# Editing a nanobody against a HicA family toxin

The target is a type II toxin-antitoxin system HicA family toxin from a Chloroflexota bacterium.

Target sequence: MPRRPRVTGRKVAKVLEKAGFILSRTRGSHHIYRHPESGRRVTVPVHRGRIIPPGTLANILRQAGLNWEDFEGLL

Starting nanobody, numbered sequentially along the chain: QVQLVESGGGSVQAGGSLRLSCAASGNTSSIAAVGWFRQAPGKEREGVAALRTDPPLTYYADSVKGRFTVSLDNAKNTVYLQMNSLKPEDTALYYCAATDNPEGSSRLRPEGYSYWGQGTQVTVSA

Computed backbone of the complex, before any changes:
């Protein structure tokens, strides 16, 4: 089983929402999410049908404070 | 260094409820996650429920979903496990565990946790 799932920005956004993040601002294709309790901010590039590059996904998870097991559990 | 003390165990009839407490002391601001584990005689220790502190997330074993709830009281540095609709198969020694490593926590796996309490016994009679 791959440890780095291939997901779209929309799927990542849904994971962030399950983790308590809310959409704060949109700048073009970049959706900015914030967690109201922790103050964390995460930027997600959202393009229809486009898979987020692995390095970008890793950065998103770091900004969100989620490890890969957390992410997989919320998919 | 973090110290954990469990309390709230006891005996209850099937269908009953108990609330376990895990009081944390020491360097509690470093805690990234707290988990509840249990071990019945002759069985391996298994994860029951866990809570991450930032962002706040909860996890449950399938066997307890809908019956158990983990929660945190920051003012008291205490994590609770509310156990409802208890069954005889929930009988076990229950442990609280914590980790200060947000990247290394393995939700419901004991190897992700560095600090452990001594346990509190829960006995559910038919």
């Amino acid at each position: 089983m791959p440890r780095r799932p291939r997901v779209t920005g929309r799927k990542v956004a849904k994971v962030l929402e399950k983790a308590g993040f809310i959409l704060s601002r949109t700048r073009g294709s970049h959706h900015i999410y914030r967690h109201p309790e922790s103050g964390r901010r995460v930027t997600v590039p959202v393009h229809r049908g486009r898979i987020i590059p692995p390095g970008t996904l890793a950065n998103i998870l770091r900004q969100a404070g989620l490890n890969w097991e957390d992410f997989e559990g919320l998919l | 260094q973090v110290q954990l003390v469990e309390s709230g165990g006891g005996s209850v009839q099937a269908g009953g409820s108990l609330r376990l407490s895990c009081a944390a002391s020491g360097n509690t601001s470093s805690i990234a996650a707290v988990g509840w584990f249990r071990q019945a005689p002759g069985k391996e220790r298994e994860g029951v429920a866990a809570l991450r502190t930032d962002p706040p997330l909860t996890y449950y074993a399938d066997s307890v979903k809908g019956r158990f709830t983990v929660s945190l009281d920051n003012a008291k540095n205490t994590v609770y496990l509310q156990m409802n609709s208890l069954k005889p198969e929930d009988t076990a020694l229950y442990y609280c565990a914590a980790t200060d490593n947000p990247e290394g926590s393995s939700r419901l796996r004991p190897e992700g946790y560095s600090y452990w309490g001594q346990g509190t016994q829960v006995t559910v009679s038919a």

Every structure and every change in binding described here is a prediction, not a measurement.

## Mutant 1: Pro55 to Glu, Leu57 to Phe, Pro102 to Tyr, Ser106 to Gly

Do these edits to the binder's CDR2 and CDR3 loops improve, impair or maintain binding?

Result: They are predicted to impair it, so the starting design remains the reference.

In CDR2, Pro55 rests against the target's Phe21, His35, Gly65 and Leu66, and Leu57 against its Ala19. In CDR3, Ser106 grazes the target's Glu69, while Pro102 has no lasting contact. The mutant cannot be placed reliably, so its new contacts are unknown. A charged glutamate may suit the largely nonpolar patch around Pro55 poorly, but no edit is isolated.

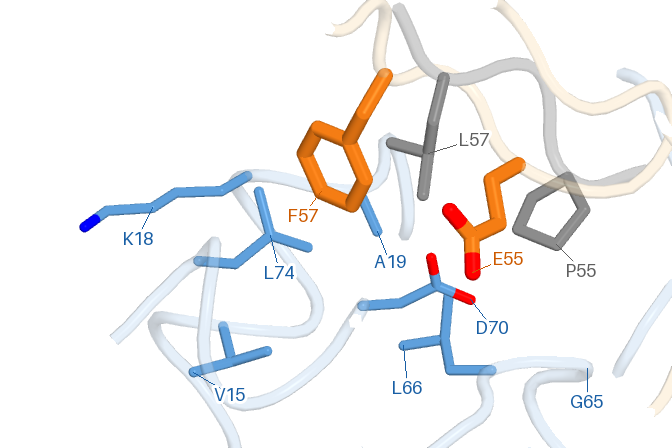
Pro55 to Glu and Leu57 to Phe, overlaid on the earlier pose near the target's Ala19, Gly65 and Leu66, with old side chains gray, new ones orange and target residues blue. Here and below, any dashes link polar atoms that lie close in one sampled model; the text counts only contacts that most of the models share.

## Mutant 2: Arg52 to Lys

What happens to binding when the binder carries this edit in CDR2?

Result: Binding probably improves, and this mutant becomes the reference.

Arg52 hydrogen-bonds to the backbone of the target's Gly65 and forms a salt bridge with its Asp70. Lysine keeps the hydrogen bond and lies against Leu66 and Asp70, but lacks the bridge. Meanwhile, the binder's Arg107 gains a salt bridge to Asp70 and a backbone hydrogen bond to the target's Glu69. The slimmer lysine may leave room for CDR3 to settle against this acidic helix.

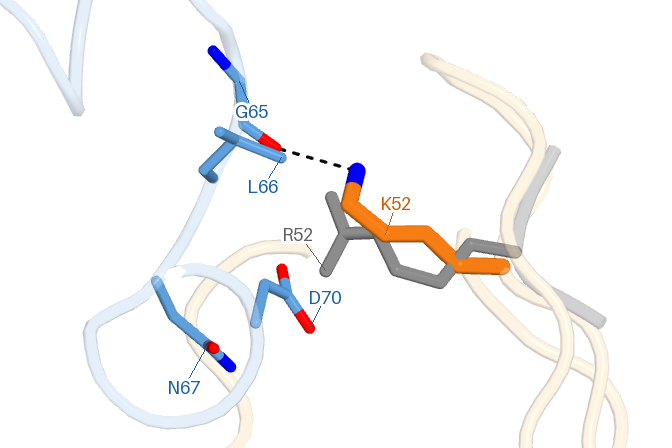
Arg52 to Lys beside the target's Gly65, Leu66 and Asp70.

## Mutant 3: Lys52 to Arg, Asp54 to Gln, Pro55 to Leu, Arg107 to Met

Does this mutant bind better or worse than the reference?

Result: Much worse, by prediction. The reference stands.

No dependable pose emerges. Neutral glutamine cannot reproduce the salt bridge from Asp54, in CDR2, to Arg40 on a target strand, nor can methionine replace the one from Arg107 to the target's Asp70. Losing both charge pairs is a plausible cause, though the edits at 52 and 55 could also contribute.

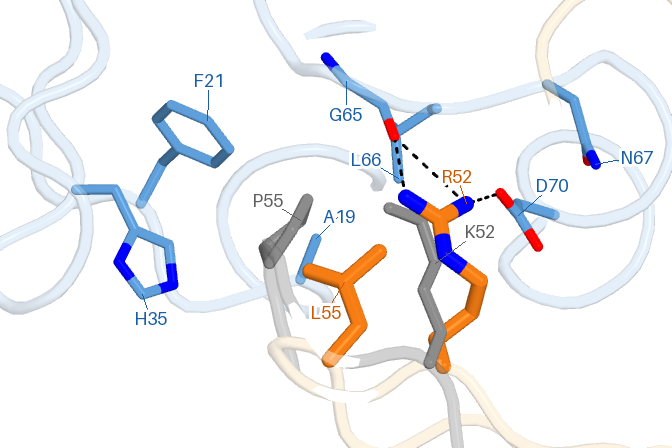
Pro55 to Leu and Lys52 to Arg near the target's His35, Gly65, Leu66 and Asp70.

## Mutant 4: Lys52 to Arg, Pro56 to Ser, Ser106 to Asn, Ser114 to Asp

Would ordering this mutant give us a better binder than we have now?

Result: No, a far worse binder is expected, and the edits are dropped.

In the reference, Pro56 in CDR2 only brushes the target's His35, Ser106 hydrogen-bonds to its Glu69, and Ser114 in CDR3 makes no steady contact. The mutant's position is too uncertain to read. Restoring the bulkier arginine or lengthening the side chain at 106 might disturb the fit along the acidic helix.

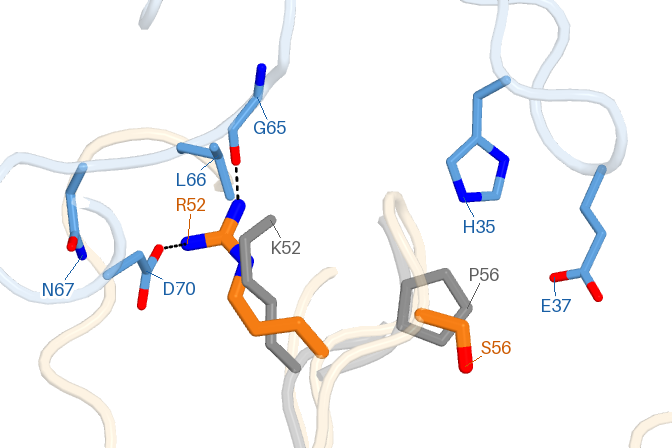
Lys52 to Arg and Pro56 to Ser near the target's His35, Gly65 and Asp70.

## Mutant 5: Lys52 to Arg, Asp54 to Asn, Pro55 to Leu, Tyr59 to Leu

Is this set of CDR2 edits likely to improve, impair or maintain binding?

Result: It likely impairs binding severely. We keep the reference.

Asparagine has the shape of Asp54 without the charge that pairs with the target's Arg40. Leucine lacks the hydroxyl that lets Tyr59 hydrogen-bond to the target's Asp70. Either loss could matter, but with four edits and no trustworthy pose, the cause stays open.

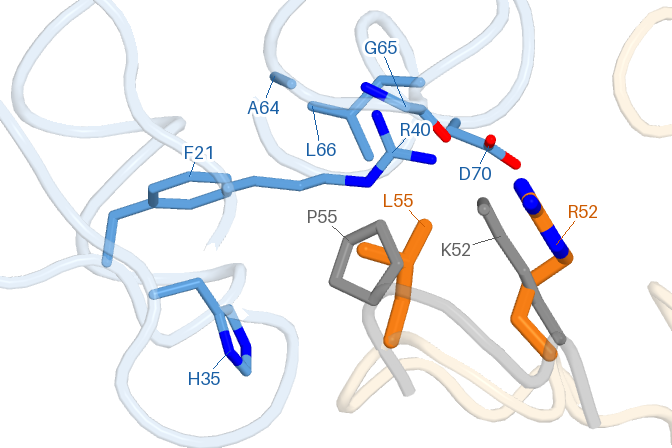
Pro55 to Leu and Lys52 to Arg, overlaid on the earlier pose near the target's His35, Gly65, Leu66 and Asp70.

## Mutant 6: Pro55 to Thr, Leu57 to Tyr, Tyr59 to Arg, Ser105 to Asn

How does binding respond when the binder carries these edits?

Result: Binding probably deteriorates sharply, leaving the reference unchanged.

In the reference, Leu57 nestles against the target's Ala19, Asp70 and Leu74, while Ser105 in CDR3 skims its Asn67 and Glu69. The mutant finds no convincing placement. Tyrosine may be too large at 57, and threonine gives up the rigidity of Pro55. Arginine at 59 could in principle pair with Asp70, but it does not rescue this combination.

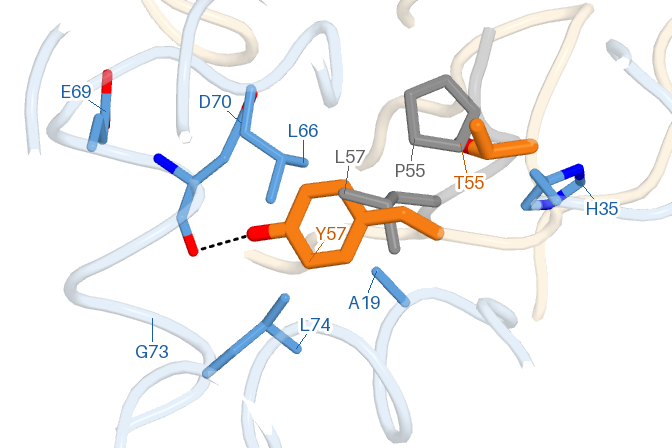
Pro55 to Thr and Leu57 to Tyr near the target's Ala19, His35, Asp70 and Leu74.

## Mutant 7: Pro56 to Arg, Ser106 to Pro, Arg107 to Tyr, Ser114 to Asp

Do these edits leave the binder better or worse off than the reference?

Result: Better, according to the prediction. All four are carried into the new reference.

Tyr107 gives up arginine's salt bridge, but hydrogen-bonds to the target's Asn67 and Asp70 and lays its ring against Glu69 and Asp70. The binder's Lys52 now supplies a bridge to Asp70. Pro106 loses serine's hydrogen bonds to Glu69, though it may stiffen the loop. Arg56 and Asp114 make no steady contact. Tyrosine is a tempting explanation, but it is not tested alone.

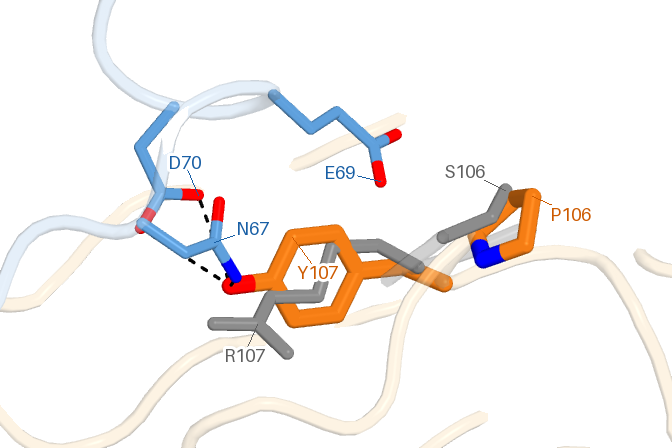
Arg107 to Tyr and Ser106 to Pro beside the target's Asn67, Glu69 and Asp70.

## Mutant 8: Lys52 to Arg, Arg56 to Ser, Pro102 to Lys, Pro106 to Lys

Would we get a better binder by ordering this one?

Result: No, the prediction is a much worse binder. The reference stays.

Lys52 holds the target's Gly65 and Asp70, whereas Arg56 has no regular partner, and Pro102 and Pro106 only graze the target's Asn67 and Glu69, respectively. No reliable complex is found for the mutant. Removing two prolines may loosen CDR3, and the swap at 52 alters a central contact.

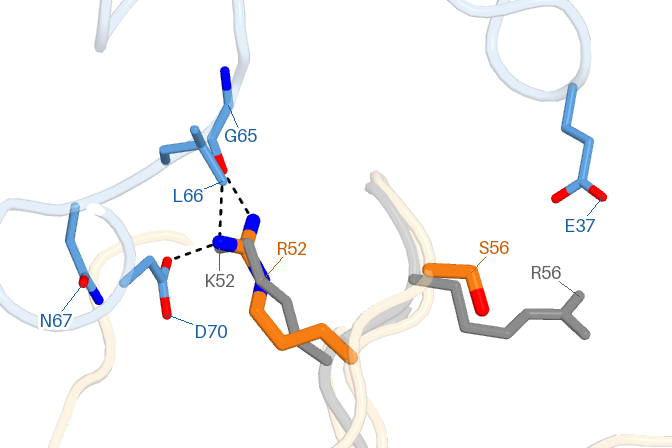
Lys52 to Arg and Arg56 to Ser near the target's Glu37, Gly65 and Asp70.

## Mutant 9: Asp54 to Glu, Tyr59 to Thr, Ser105 to Tyr, Tyr107 to Phe

Should we expect improved, impaired or unchanged binding?

Result: Binding is likely to be badly impaired, so none of the edits is kept.

Both binder tyrosines hydrogen-bond to the target's Asp70, and Ser105 now hydrogen-bonds to its Glu69. Phenylalanine has no hydroxyl, threonine is probably too short to reach, and tyrosine may crowd position 105. Glutamate keeps the charge at 54 but moves it outward. Without a credible pose, these explanations remain inferences.

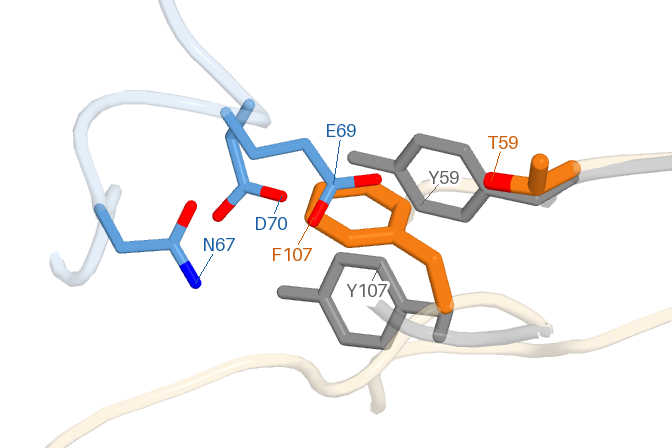
Tyr107 to Phe and Tyr59 to Thr, overlaid on the earlier pose near the target's Asn67, Glu69 and Asp70.

## Mutant 10: Asp54 to Asn, Tyr59 to Trp, Ser105 to Asp, Tyr107 to Thr

What becomes of binding with these replacements at the same positions?

Result: It probably falls steeply. The reference holds.

Again the binder cannot be positioned with confidence. The edits remove the charge facing the target's Arg40 and both tyrosine hydroxyls facing its Asp70. They also put an acid where Ser105 meets the target's Glu69, which could add repulsion.

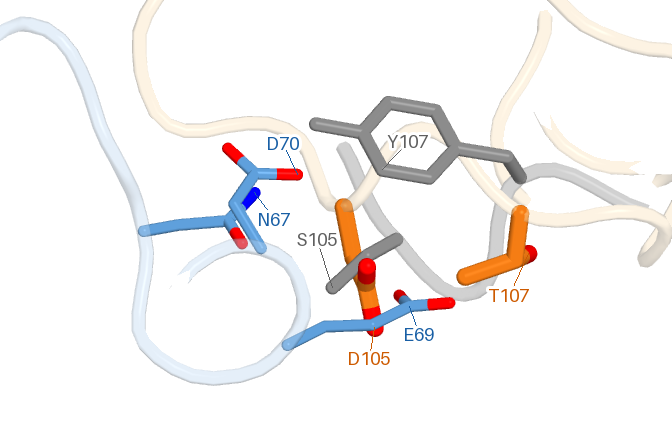
Tyr107 to Thr and Ser105 to Asp, overlaid on the earlier pose near the target's Asn67, Glu69 and Asp70.

## Mutant 11: Lys52 to Arg

With this edit alone, is the binder's grip on the target better or worse than the reference's?

Result: Far worse, as modelled. Lysine stays.

Arginine keeps both the hydrogen bond to the target's Gly65 backbone and the salt bridge to Asp70, losing only the close packing against Asp70. That small difference hardly explains so large a drop. The broad tip of arginine may fit this spot less well, and it may have contributed to the declines in mutants 3, 4, 5 and 8.

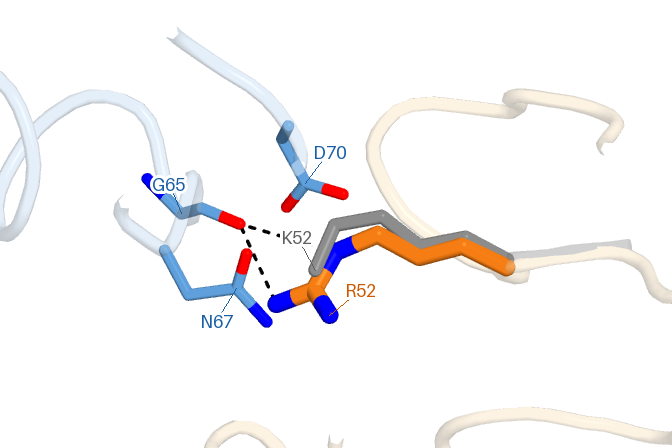
Lys52 to Arg beside the target's Gly65, Asn67 and Asp70.

## Mutant 12: Glu103 to Trp

Would ordering this CDR3 edit give us a better binder?

Result: No, an equivalent binder is predicted, and the reference is retained.

Glu103 makes only glancing contact with the target's Asn67. Tryptophan spreads its large ring over the target's Arg62, Gly65 and Asn67. The site evidently has room, but added contact alone brings no clear predicted gain.

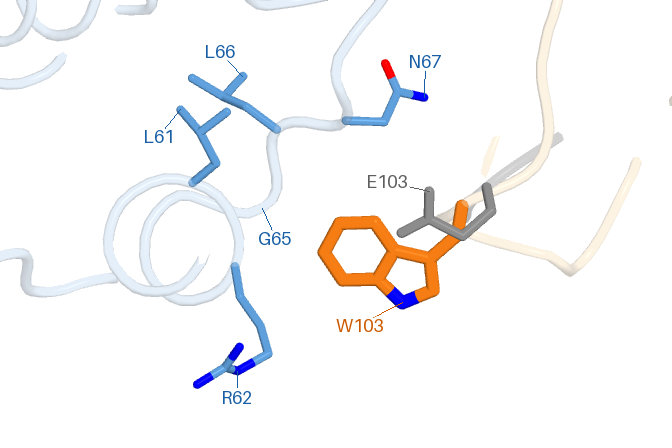
Glu103 to Trp beside the target's Arg62, Gly65 and Asn67.

## Mutant 13: Asp54 to Ser, Pro102 to Leu, Glu103 to Met, Pro106 to Lys

Will this combination improve, impair or maintain binding?

Result: It likely impairs binding and is set aside.

Ser54 merely brushes the target's Ser38, Arg40 and Gly65, and the salt bridge is gone. Leu102 and Met103 lose their predecessors' faint contact with the target's Asn67. Lys106 gains a backbone hydrogen bond to the target's Glu69, and Pro55 picks up contact with its Ala19. These gains apparently fall short, with the missing bridge a plausible, though not isolated, cause.

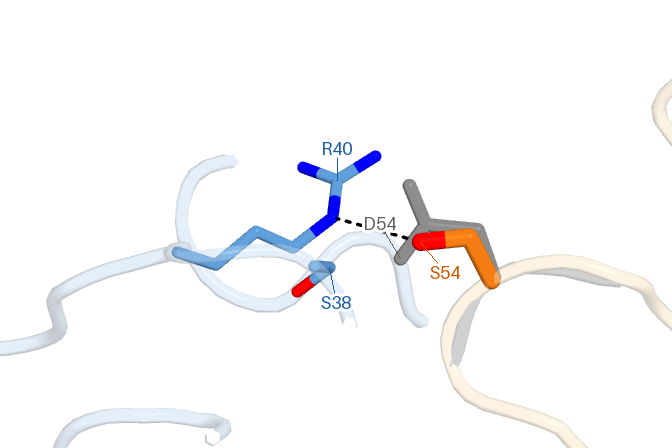
Asp54 to Ser beside the target's Ser38 and Arg40.

## Mutant 14: Ser29 to Phe

What happens to binding when the binder carries this edit in CDR1?

Result: Binding probably stays level, so the reference keeps its serine.

Neither side chain makes steady contact with the target, so the new aromatic ring appears to have nothing to engage.

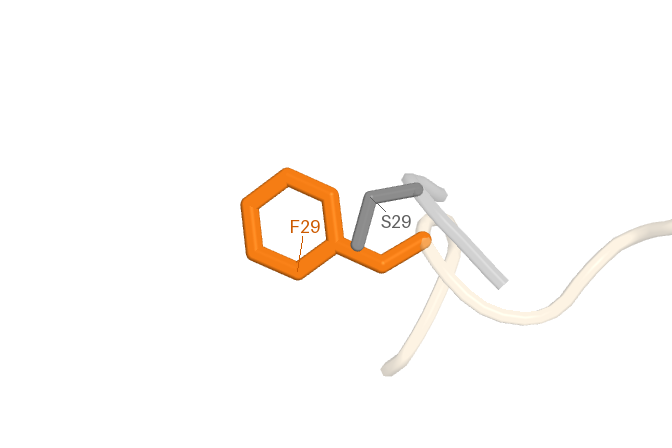
Ser29 to Phe, with no target residue near enough to draw.

## Mutant 15: Pro55 to Gly, Leu57 to Tyr, Glu103 to Asp, Ser105 to Thr

Does this mutant hold the target better or worse than the reference does?

Result: Much worse, in the prediction. The edits are discarded.

Glycine removes the ring that Pro55 sets against the target's Gly65 and Leu66, and may make CDR2 floppier. Tyrosine again adds bulk near the target's Ala19 and Leu74. The CDR3 edits are chemically milder, although threonine could disturb the hydrogen bond from 105 to the target's Glu69. No pose is firm enough to distinguish these possibilities.

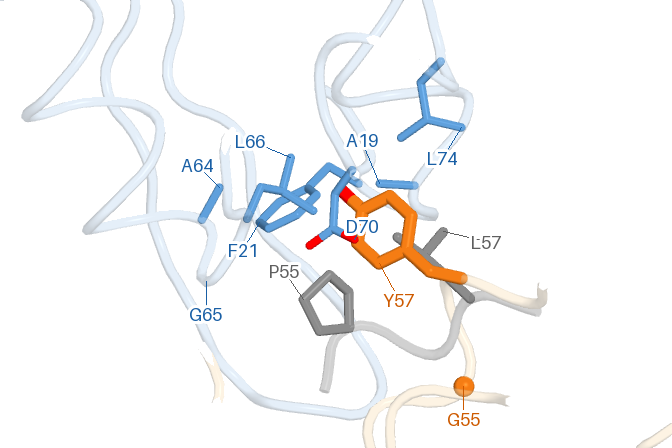
Leu57 to Tyr and Pro55 to Gly, overlaid on the earlier pose near the target's Ala19, Gly65, Leu66 and Leu74.

## Mutant 16: Asp100 to Thr, Glu103 to Trp, Arg109 to Gly, Gly112 to Asn

Would ordering these CDR3 edits give us a better binder than we have now?

Result: Yes, a better binder is predicted, and it becomes the reference.

Trp103 again covers the target's Arg62, Gly65 and Asn67, and Tyr107 gains packing against Asn67. Positions 100, 109 and 112 have no steady target contact before or after. Since tryptophan alone left predicted binding level, the gain seems to need one or more of these other edits, perhaps through the shape of the loop. The contacts do not settle it.

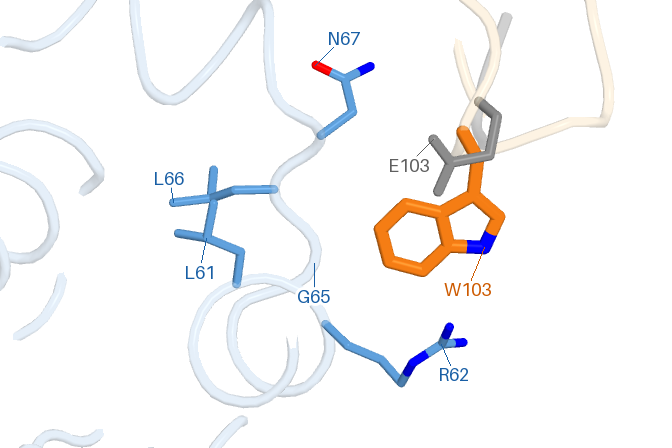
Glu103 to Trp beside the target's Arg62, Gly65 and Asn67.

## What this target wants from a binder

The best design combines the edits of mutants 2, 7 and 16. It is predicted to bind far better than the starting nanobody, with moderate confidence in the modelled interface.

Final sequence: QVQLVESGGGSVQAGGSLRLSCAASGNTSSIAAVGWFRQAPGKEREGVAALKTDPRLTYYADSVKGRFTVSLDNAKNTVYLQMNSLKPEDTALYYCAATTNPWGSPYLGPENYDYWGQGTQVTVSA

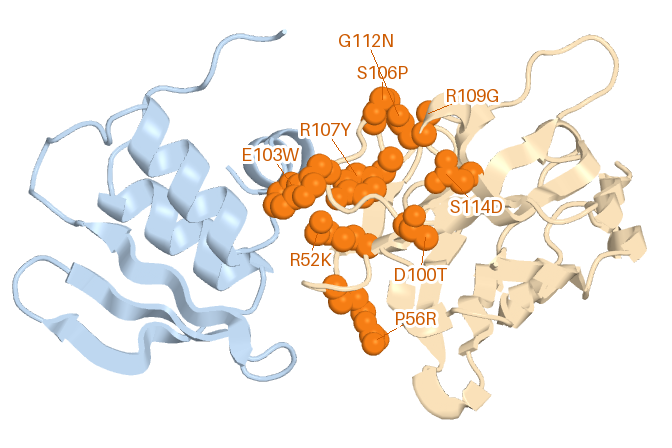
The final complex, with the target pale blue, the binder pale orange and side chains that differ from the start shown as orange spheres.

The predictions favor a binder that surrounds the target's Asp70 with a positive charge and hydrogen-bond donors: Lys52, Tyr59 and Tyr107. Lysine at 52, which also bonds to the target's Gly65 backbone, is the best-supported choice, because single edits in both directions prefer it to arginine.

Elsewhere in CDR2, they favor a short acid at 54 for the target's Arg40, proline at 55 against its Gly65 and Leu66, and a nonpolar leucine at 57 against its Asp70 and Leu74. In CDR3, the small Ser105 hydrogen-bonds to the target's Glu69, while Tyr107 and the Gly104 backbone engage its Asn67. Tryptophan fits at 103, but brings a predicted gain only in company with other loop edits.

The predictions argue against arginine at 52 and, less firmly because those edits come in groups, against neutralizing Asp54, replacing Pro55, putting an aromatic ring at 57 or removing the tyrosine hydroxyls that reach Asp70.